# Designing a nanobody against a HicB-like antitoxin

The target is the HicB-like antitoxin of toxin-antitoxin system domain-containing protein from Dehalococcoides mccartyi.

Target sequence: METISKNLDYYMGLPYTVVIEPDEDNDGGTYYVARALELTGCIGDGDTPEEALESLAIHKRMWIESQLADGASIPEPQQKFNDYTKLIA

Starting nanobody, numbered sequentially rather than by an antibody scheme: QVQLVESGGGLVQAGGSLRLSCAASGRTVRVYLMGWFRQAPGKEREFVAAITLYSGRTYYADSVKGRFTISRDNAKNTVYLQMNSLKPEDTAVYYCAAPVDYYRGGRSPSAYDYWGQGTQVTVSS

In silico complex, binder last:
């Protein structure tokens, strides 16, 4: 059985938790901030939720690339069903 | 972590121009926004300008709009504050700052976690 390495494509495909919130810009207009909650400081923004997600994806790729280059660990999204028996025990 | 170092401060006559730089180092991919604050003697630290690093959205205090321009150089992990039409009222220590987390875009110093040492800008009459 082949062991699948955890490279950039692996992490980019994981279902990280994304929160999108409106915020007020300096001129009183609305813009949007998107965050990948498991990836500390991984944030994007834009004039629409879609633009904020695009910005987040750029940041997420660079965030993960930096951690891989440093040999640092990269958080993975929580998998509630995978650990269900541990939570009940 | 992230270190921020300002440069470019100095003495300039009213009406003149000055460009400040803020270089970021360390785990810079965790920085999504960088901003400038200033503090005059006897006053509270006040917001000047900020820029988001992955979309380039800019923010300015009303007192500097049209005179100051914030910009970024992603290759150098550096932001710049171009200050034109300087007034004696712009005299202050200028600080570069960045939040560590998803704090909503803020004008309050408490929204920022990393701070530079400050650079003095003095505008003479």
């Amino acid at each position: 059985m082949e062991t699948i390495s955890k490279n950039l494509d692996y992490y980019m495909g994981l279902p990280y938790t994304v929160v999108i919130e409106p915020d007020e810009d300096n001129d009183g207009g609305t813009y949007y901030v998107a965050r990948a909650l498991e990836l500390t400081g991984c944030i994007g923004d834009g004039d629409t939720p879609e633009e904020a997600l695009e910005s987040l994806a750029i940041h997420k790729r660079m965030w993960i690339e930096s951690q891989l280059a440093d040999g640092a660990s990269i958080p993975e999204p929580q998998q509630k069903f995978n650990d269900y028996t541990k939570l009940i025990a | 972590q992230v270190q921020l170092v300002e440069s470019g401060g100095g003495l300039v006559q009213a009406g003149g121009s000055l460009r400040l730089s803020c270089a970021a180092s360390g785990r810079t991919v965790r920085v999504y926004l960088m901003g400038w604050f200033r503090q005059a003697p006897g006053k509270e630290r006040e917001f000047v300008a900020a820029i988001t690093l992955y979309s380039g959205r800019t923010y300015y205090a009303d007192s500097v709009k049209g005179r100051f321009t914030i910009s970024r150089d992603n290759a150098k992990n550096t932001v710049y504050l171009q200050m034109n039409s300087l007034k004696p009222e712009d005299t202050a220590v200028y600080y570069c700052a960045a939040p560590v987390d998803y704090y909503r875009g803020g004008r309050s110093p408490s929204a920022y976690d990393y701070w530079g040492q400050g650079t003095q800008v003095t505008v003479s009459s």

All structures and binding outcomes here are computed predictions, not measurements.

## Contacts across the CDR loops

What does Arg104Lys do in the nanobody's CDR3? Predicted binding is about the same, so the starting design stays. Arginine rests against target Asp23, whereas lysine keeps the charge but finds no steady partner, suggesting that this contact contributes little.

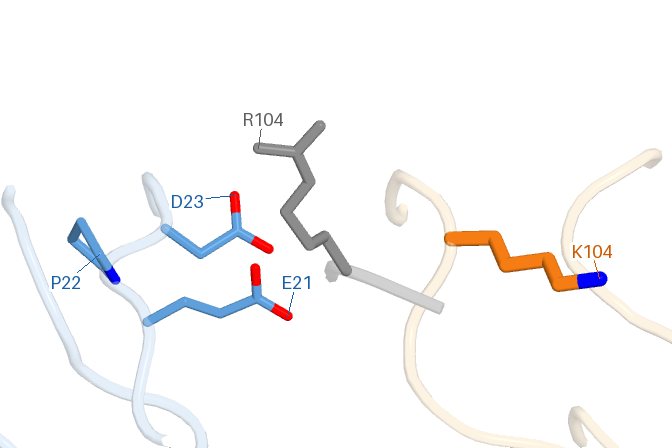
Arg104Lys near target Glu21, Pro22 and Asp23, with the old side chain gray, the new one orange and target residues blue. Here and below, any dashes link polar atoms that lie close in one sampled model; the discussion ignores those that don't recur across predictions.

How does Val29Ala in CDR1 fare? It is predicted to diminish binding. Valine packs against target Trp63 and Ser66 while its backbone hydrogen-bonds to His59. The variant cannot be placed reliably, but alanine is probably too small to cover this helical surface.

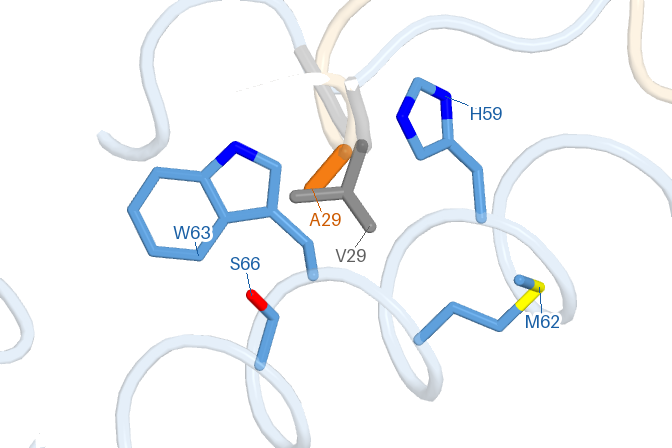
Val29Ala, overlaid on the earlier pose, beside target His59, Trp63 and Ser66.

What happens with Thr52Arg + Arg104Leu? Predicted binding is weaker. Thr52 in CDR2 only grazes target Asp45, and Arg104 lies against target Asp23. Arginine at 52 might crowd the interface, but the variant's position is uncertain and neither replacement can be blamed alone.

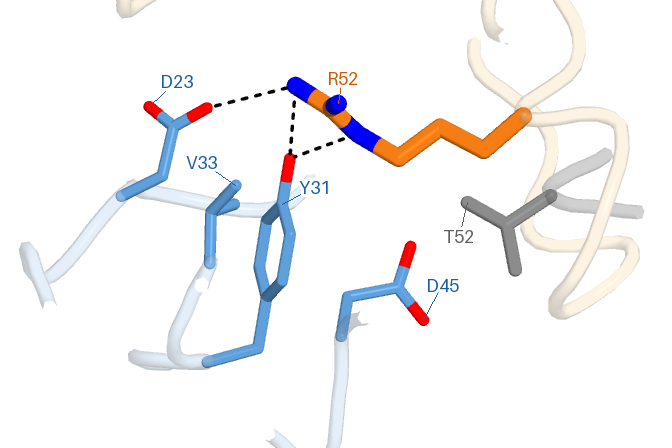
Thr52Arg with target Asp23, Tyr31, Val33 and Asp45.

## CDR2 and the acidic patch

What comes of Arg57Thr + Tyr59Gln? The pair is predicted to diminish binding. Arg57 forms salt bridges with target Asp25, Asp45 and Asp47 and leans on Tyr31. The binder's Tyr59 meets target Asn26 and Tyr31, hydrogen-bonding to the latter. No dependable pose emerges, and losing either the charge or the ring could be responsible.

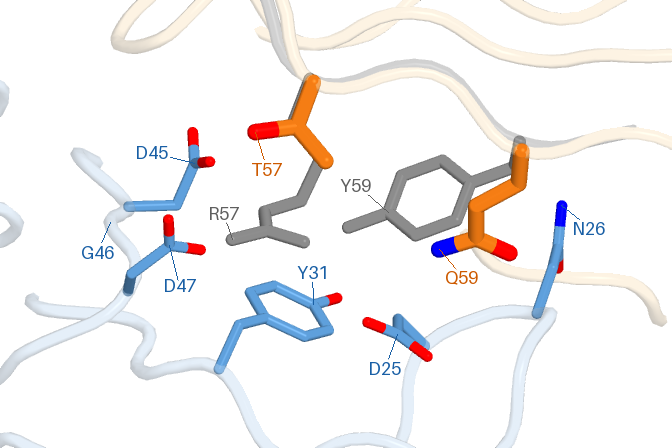
Arg57Thr + Tyr59Gln, overlaid on the earlier pose, among target Asp25, Asn26, Tyr31, Asp45 and Asp47.

And Arg57Leu alone? Predicted binding is much weaker, and the variant has no clear placement. Leucine cannot form arginine's salt bridges, so it likely leaves the target's clustered aspartates without a compensating charge.

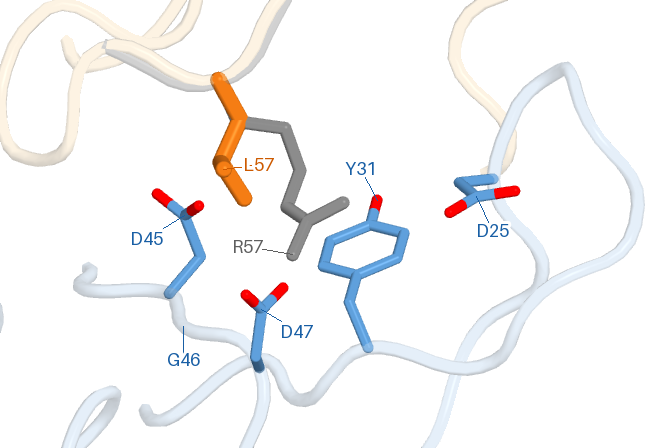
Arg57Leu, set on the earlier pose, facing target Asp25, Tyr31, Asp45 and Asp47.

How does Arg57Met compare with the best design so far? It is predicted to diminish binding sharply, again with an uncertain pose. Methionine is long and flexible like arginine but neutral, which suggests that the acidic patch needs positive charge as well as reach.

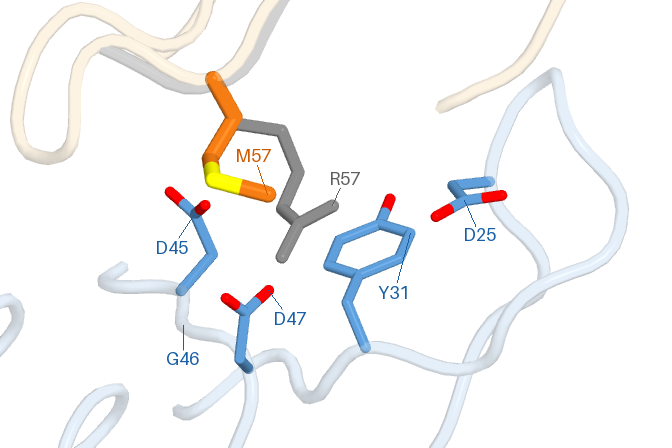
Arg57Met, set on the earlier pose, facing target Asp25, Tyr31, Asp45 and Asp47.

## The target helix and its neighbours

What is the effect of Tyr32Arg + Tyr54Leu? Predicted binding is far weaker. Tyr32 covers target Ile43, and Tyr54 lies against target His59 and Met62. A charge beside nonpolar Ile43 may be costly, as may losing either ring, but there is no trustworthy structure of the variant to consult.

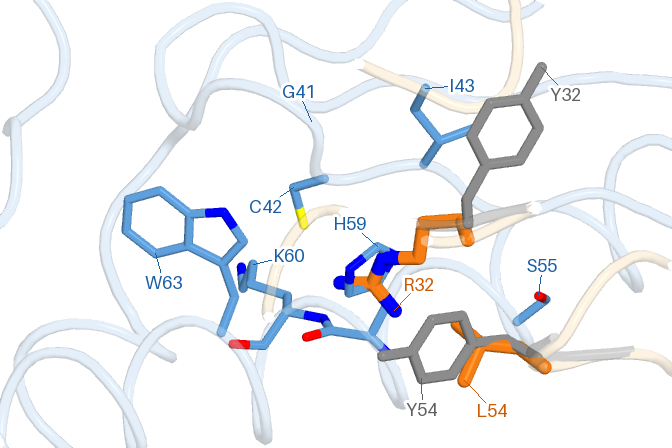
Tyr32Arg + Tyr54Leu, superimposed on the earlier pose, near target Ile43, His59 and Trp63.

What about Val100Pro in CDR3? Weaker binding is predicted, with no settled pose. Valine only brushes target Thr40 and Gly41, so contacts hardly explain the loss. Proline may instead constrain the loop's backbone unfavorably.

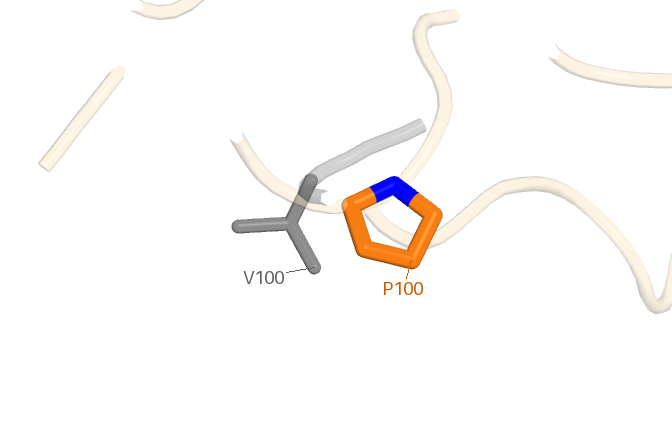
Val100Pro, superimposed on the earlier pose, with no target residue close enough to draw.

Where does Arg27Ser in CDR1 lead? Predicted binding is essentially unchanged, and the starting design remains the best design so far. Arginine skims target Gln67 and Ala72, while serine makes no lasting contact. The binder's Arg104 also leaves target Asp23, apparently at little cost.

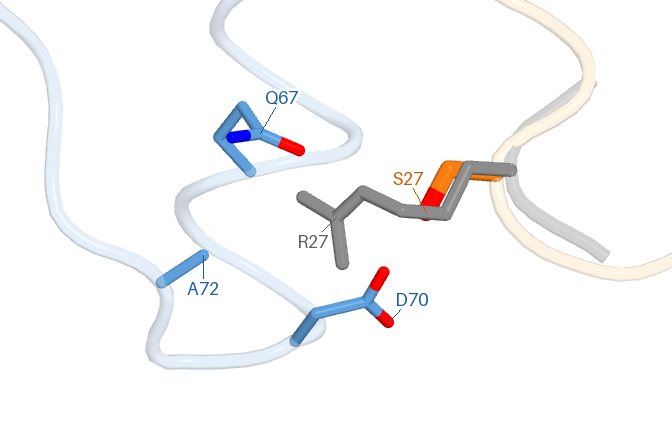
Arg27Ser near target Gln67, Asp70 and Ala72.

What does Arg30Ser + Thr52Phe bring? It is predicted to boost binding greatly, and both replacements are carried forward. Arg30 packs against target Trp63, whereas serine only lightly meets Thr40, Gly41 and Trp63. At binder position 52, a glancing contact with target Asp45 becomes packing against Tyr31 and Asp45. The ring may fill spare room while serine relieves crowding, though this variant cannot divide the credit.

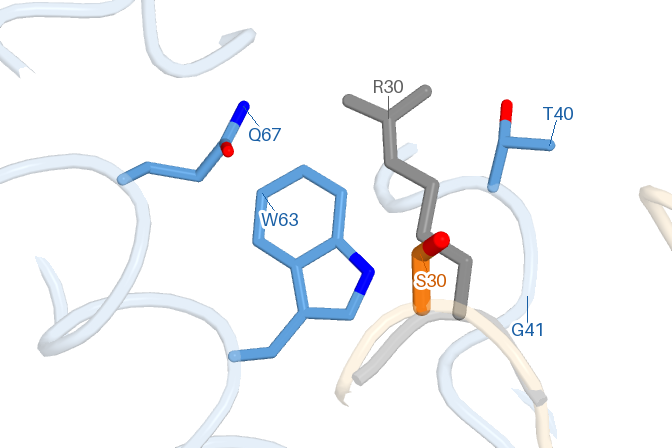
Arg30Ser beside target Thr40, Gly41, Trp63 and Gln67.

## The target's acidic edge

What does Arg104Lys do in this new background? Predicted binding holds about level, so arginine stays. It grazes target Glu21, Pro22 and Asp23, while lysine settles against Asp23 with no evident benefit.

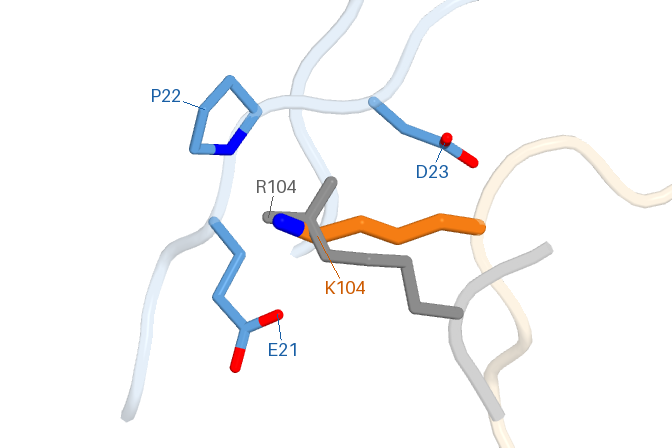
Arg104Lys alongside target Glu21, Pro22 and Asp23.

How does Tyr103Arg + Arg107Tyr in CDR3 fare? Predicted binding is stronger, making this the best design so far. Neither residue at 103 holds a steady target contact. At 107, arginine scarcely reaches target Asn26, but tyrosine lies against Asp25 and Asn26 and hydrogen-bonds to the Asn26 backbone.

Elsewhere, binder Lys65 gains a salt bridge to target Asp27, and binder Arg57 loses its bridge to Asp25. The new ring is a plausible source of the gain, but the replacements are not separated.

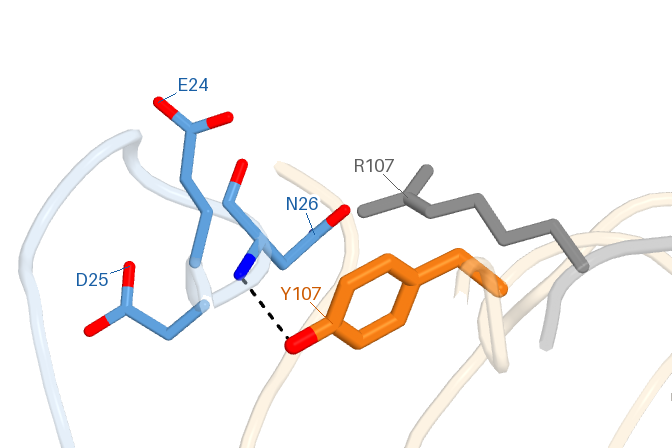
Arg107Tyr with target Glu24, Asp25 and Asn26.

What follows from Arg57Glu + Tyr59Ser? The combination is predicted to diminish binding severely. Arg57 pairs with target Asp45 and Asp47, and Tyr59 rests on target Asp25 and Asn26. The variant's pose is unresolved, but glutamate would be expected to repel the aspartates, and serine offers little packing surface.

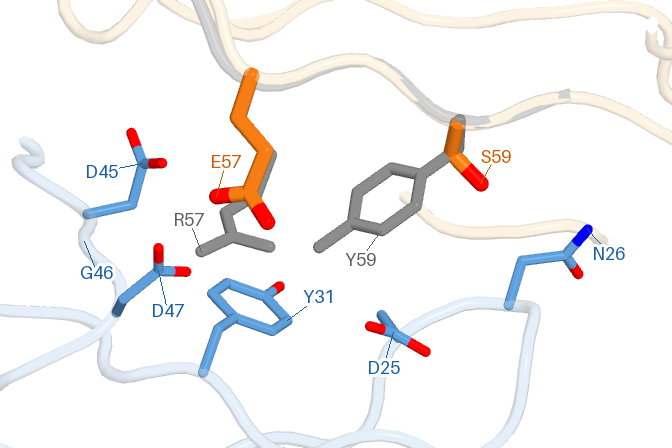
Arg57Glu + Tyr59Ser, overlaid on the earlier pose, among target Asp25, Asn26, Tyr31, Asp45 and Asp47.

## Around the aromatic side chains

What happens with Ser30Arg, which restores the starting residue? Predicted binding is much weaker, and the nanobody cannot be positioned with confidence. Serine's faint contacts with target Thr40, Gly41 and Trp63 seem too slight to explain this, so arginine's bulk or charge is the likelier cause. This variant isolates position 30 and shows that serine is favored over arginine in the current background.

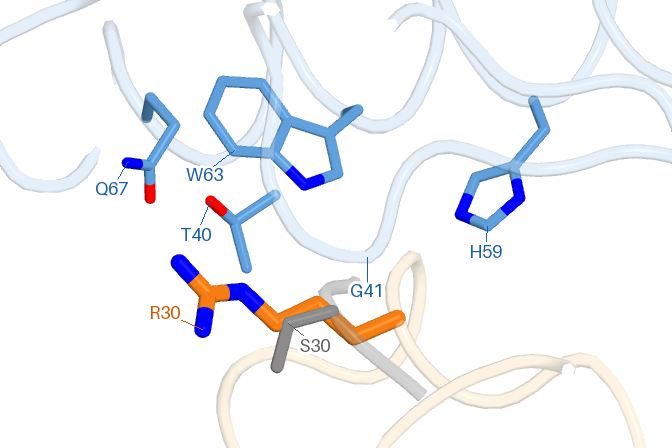
Ser30Arg near target Thr40, Gly41, His59, Trp63 and Gln67.

What does removing a hydroxyl through Tyr107Phe do? It is predicted to boost binding and is carried forward. Phenylalanine gives up the hydrogen bond to target Asn26, keeps the packing against Asp25 and Asn26, and also reaches Tyr31.

Nearby binder residues adjust. Phe47 meets target Asn26 as Tyr59 leaves it, Arg57 shifts its packing from target Tyr31 to Gly46, and Arg104 loses a salt bridge to target Asp23. The ring's fit appears to matter more than the hydrogen bond.

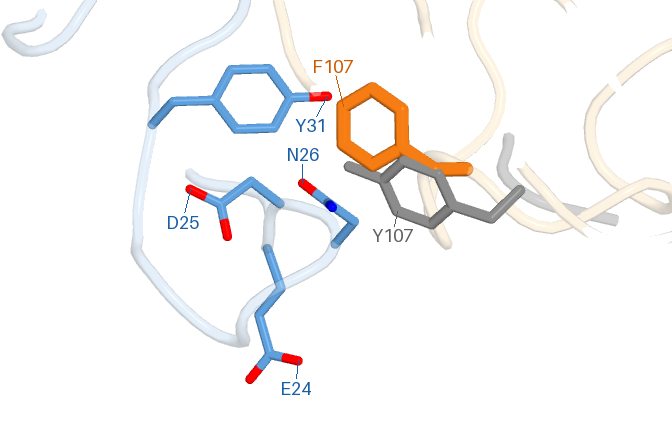
Tyr107Phe with target Glu24, Asp25, Asn26 and Tyr31.

How does Ser55Tyr + Tyr102Asn turn out? Far weaker binding is predicted. Position 55 trades serine's hydrogen bond to target Asp45 for one to Glu51, with packing against the target's Glu51 and Ser55. Binder Tyr102 hydrogen-bonds to target Asp23 and covers Val33, Arg35 and Ile43, whereas asparagine retains only Arg35. Binder Phe107 also loses target Tyr31. Uncovering the target's strands is a likely cost, although either replacement could contribute.

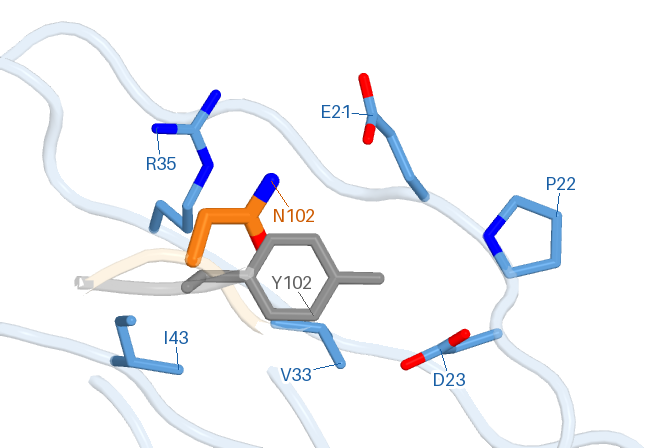
Tyr102Asn facing target Asp23, Val33, Arg35 and Ile43.

What is the result of Tyr54Leu + Arg104Tyr? Predicted binding is weaker, so neither is kept. Leucine still touches target His59 and Met62 but misses Ile58, while tyrosine at 104 rests on target Asp23 as arginine does. Binder Tyr32 and Asp101 gain contacts with target Gly41 and Thr40, respectively. Reduced coverage of the helix may outweigh these, though the lost charge at 104 could also matter.

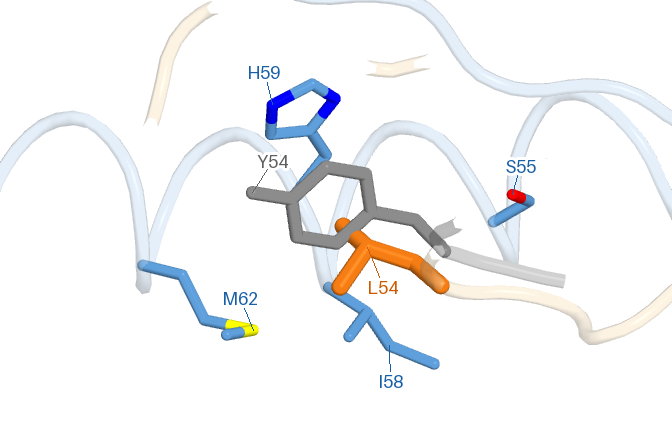
Tyr54Leu against target Ser55, Ile58, His59 and Met62.

## The whole interface

The best design overall carries Arg30Ser + Thr52Phe + Tyr103Arg + Arg107Phe. Its predicted binding is much stronger than the starting nanobody's, and its interface is modelled with confidence.

Final sequence: QVQLVESGGGLVQAGGSLRLSCAASGRTVSVYLMGWFRQAPGKEREFVAAIFLYSGRTYYADSVKGRFTISRDNAKNTVYLQMNSLKPEDTAVYYCAAPVDYRRGGFSPSAYDYWGQGTQVTVSS

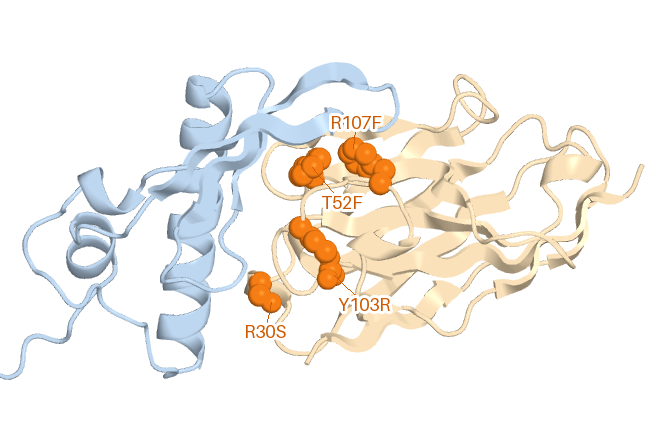
The final complex, with the target pale blue, the binder pale orange and side chains that differ from the start as orange spheres.

The predictions favor a positive charge surrounded by aromatic packing. Binder position 57 is best served by arginine, facing target Asp45 and Asp47. Phenylalanine is preferred to tyrosine at 107, against target Asp25, Asn26 and Tyr31. Near target Trp63, the binder does better with valine than alanine at 29, and with small serine than arginine at 30.

Evidence from paired replacements is less direct. It supports Phe52 against target Tyr31, Ser55 hydrogen-bonding to target Asp45, and tyrosines at 32, 54, 59 and 102 to cover the target's strands, helix and acidic edge. Arg103 has no demonstrated role of its own, while serine at 27 and lysine at 104 make little difference.

For predicted binding, the changes to avoid are neutral or acidic residues at 57, arginine at 30, alanine at 29, proline at 100, and combinations that strip the rings from those interface tyrosines.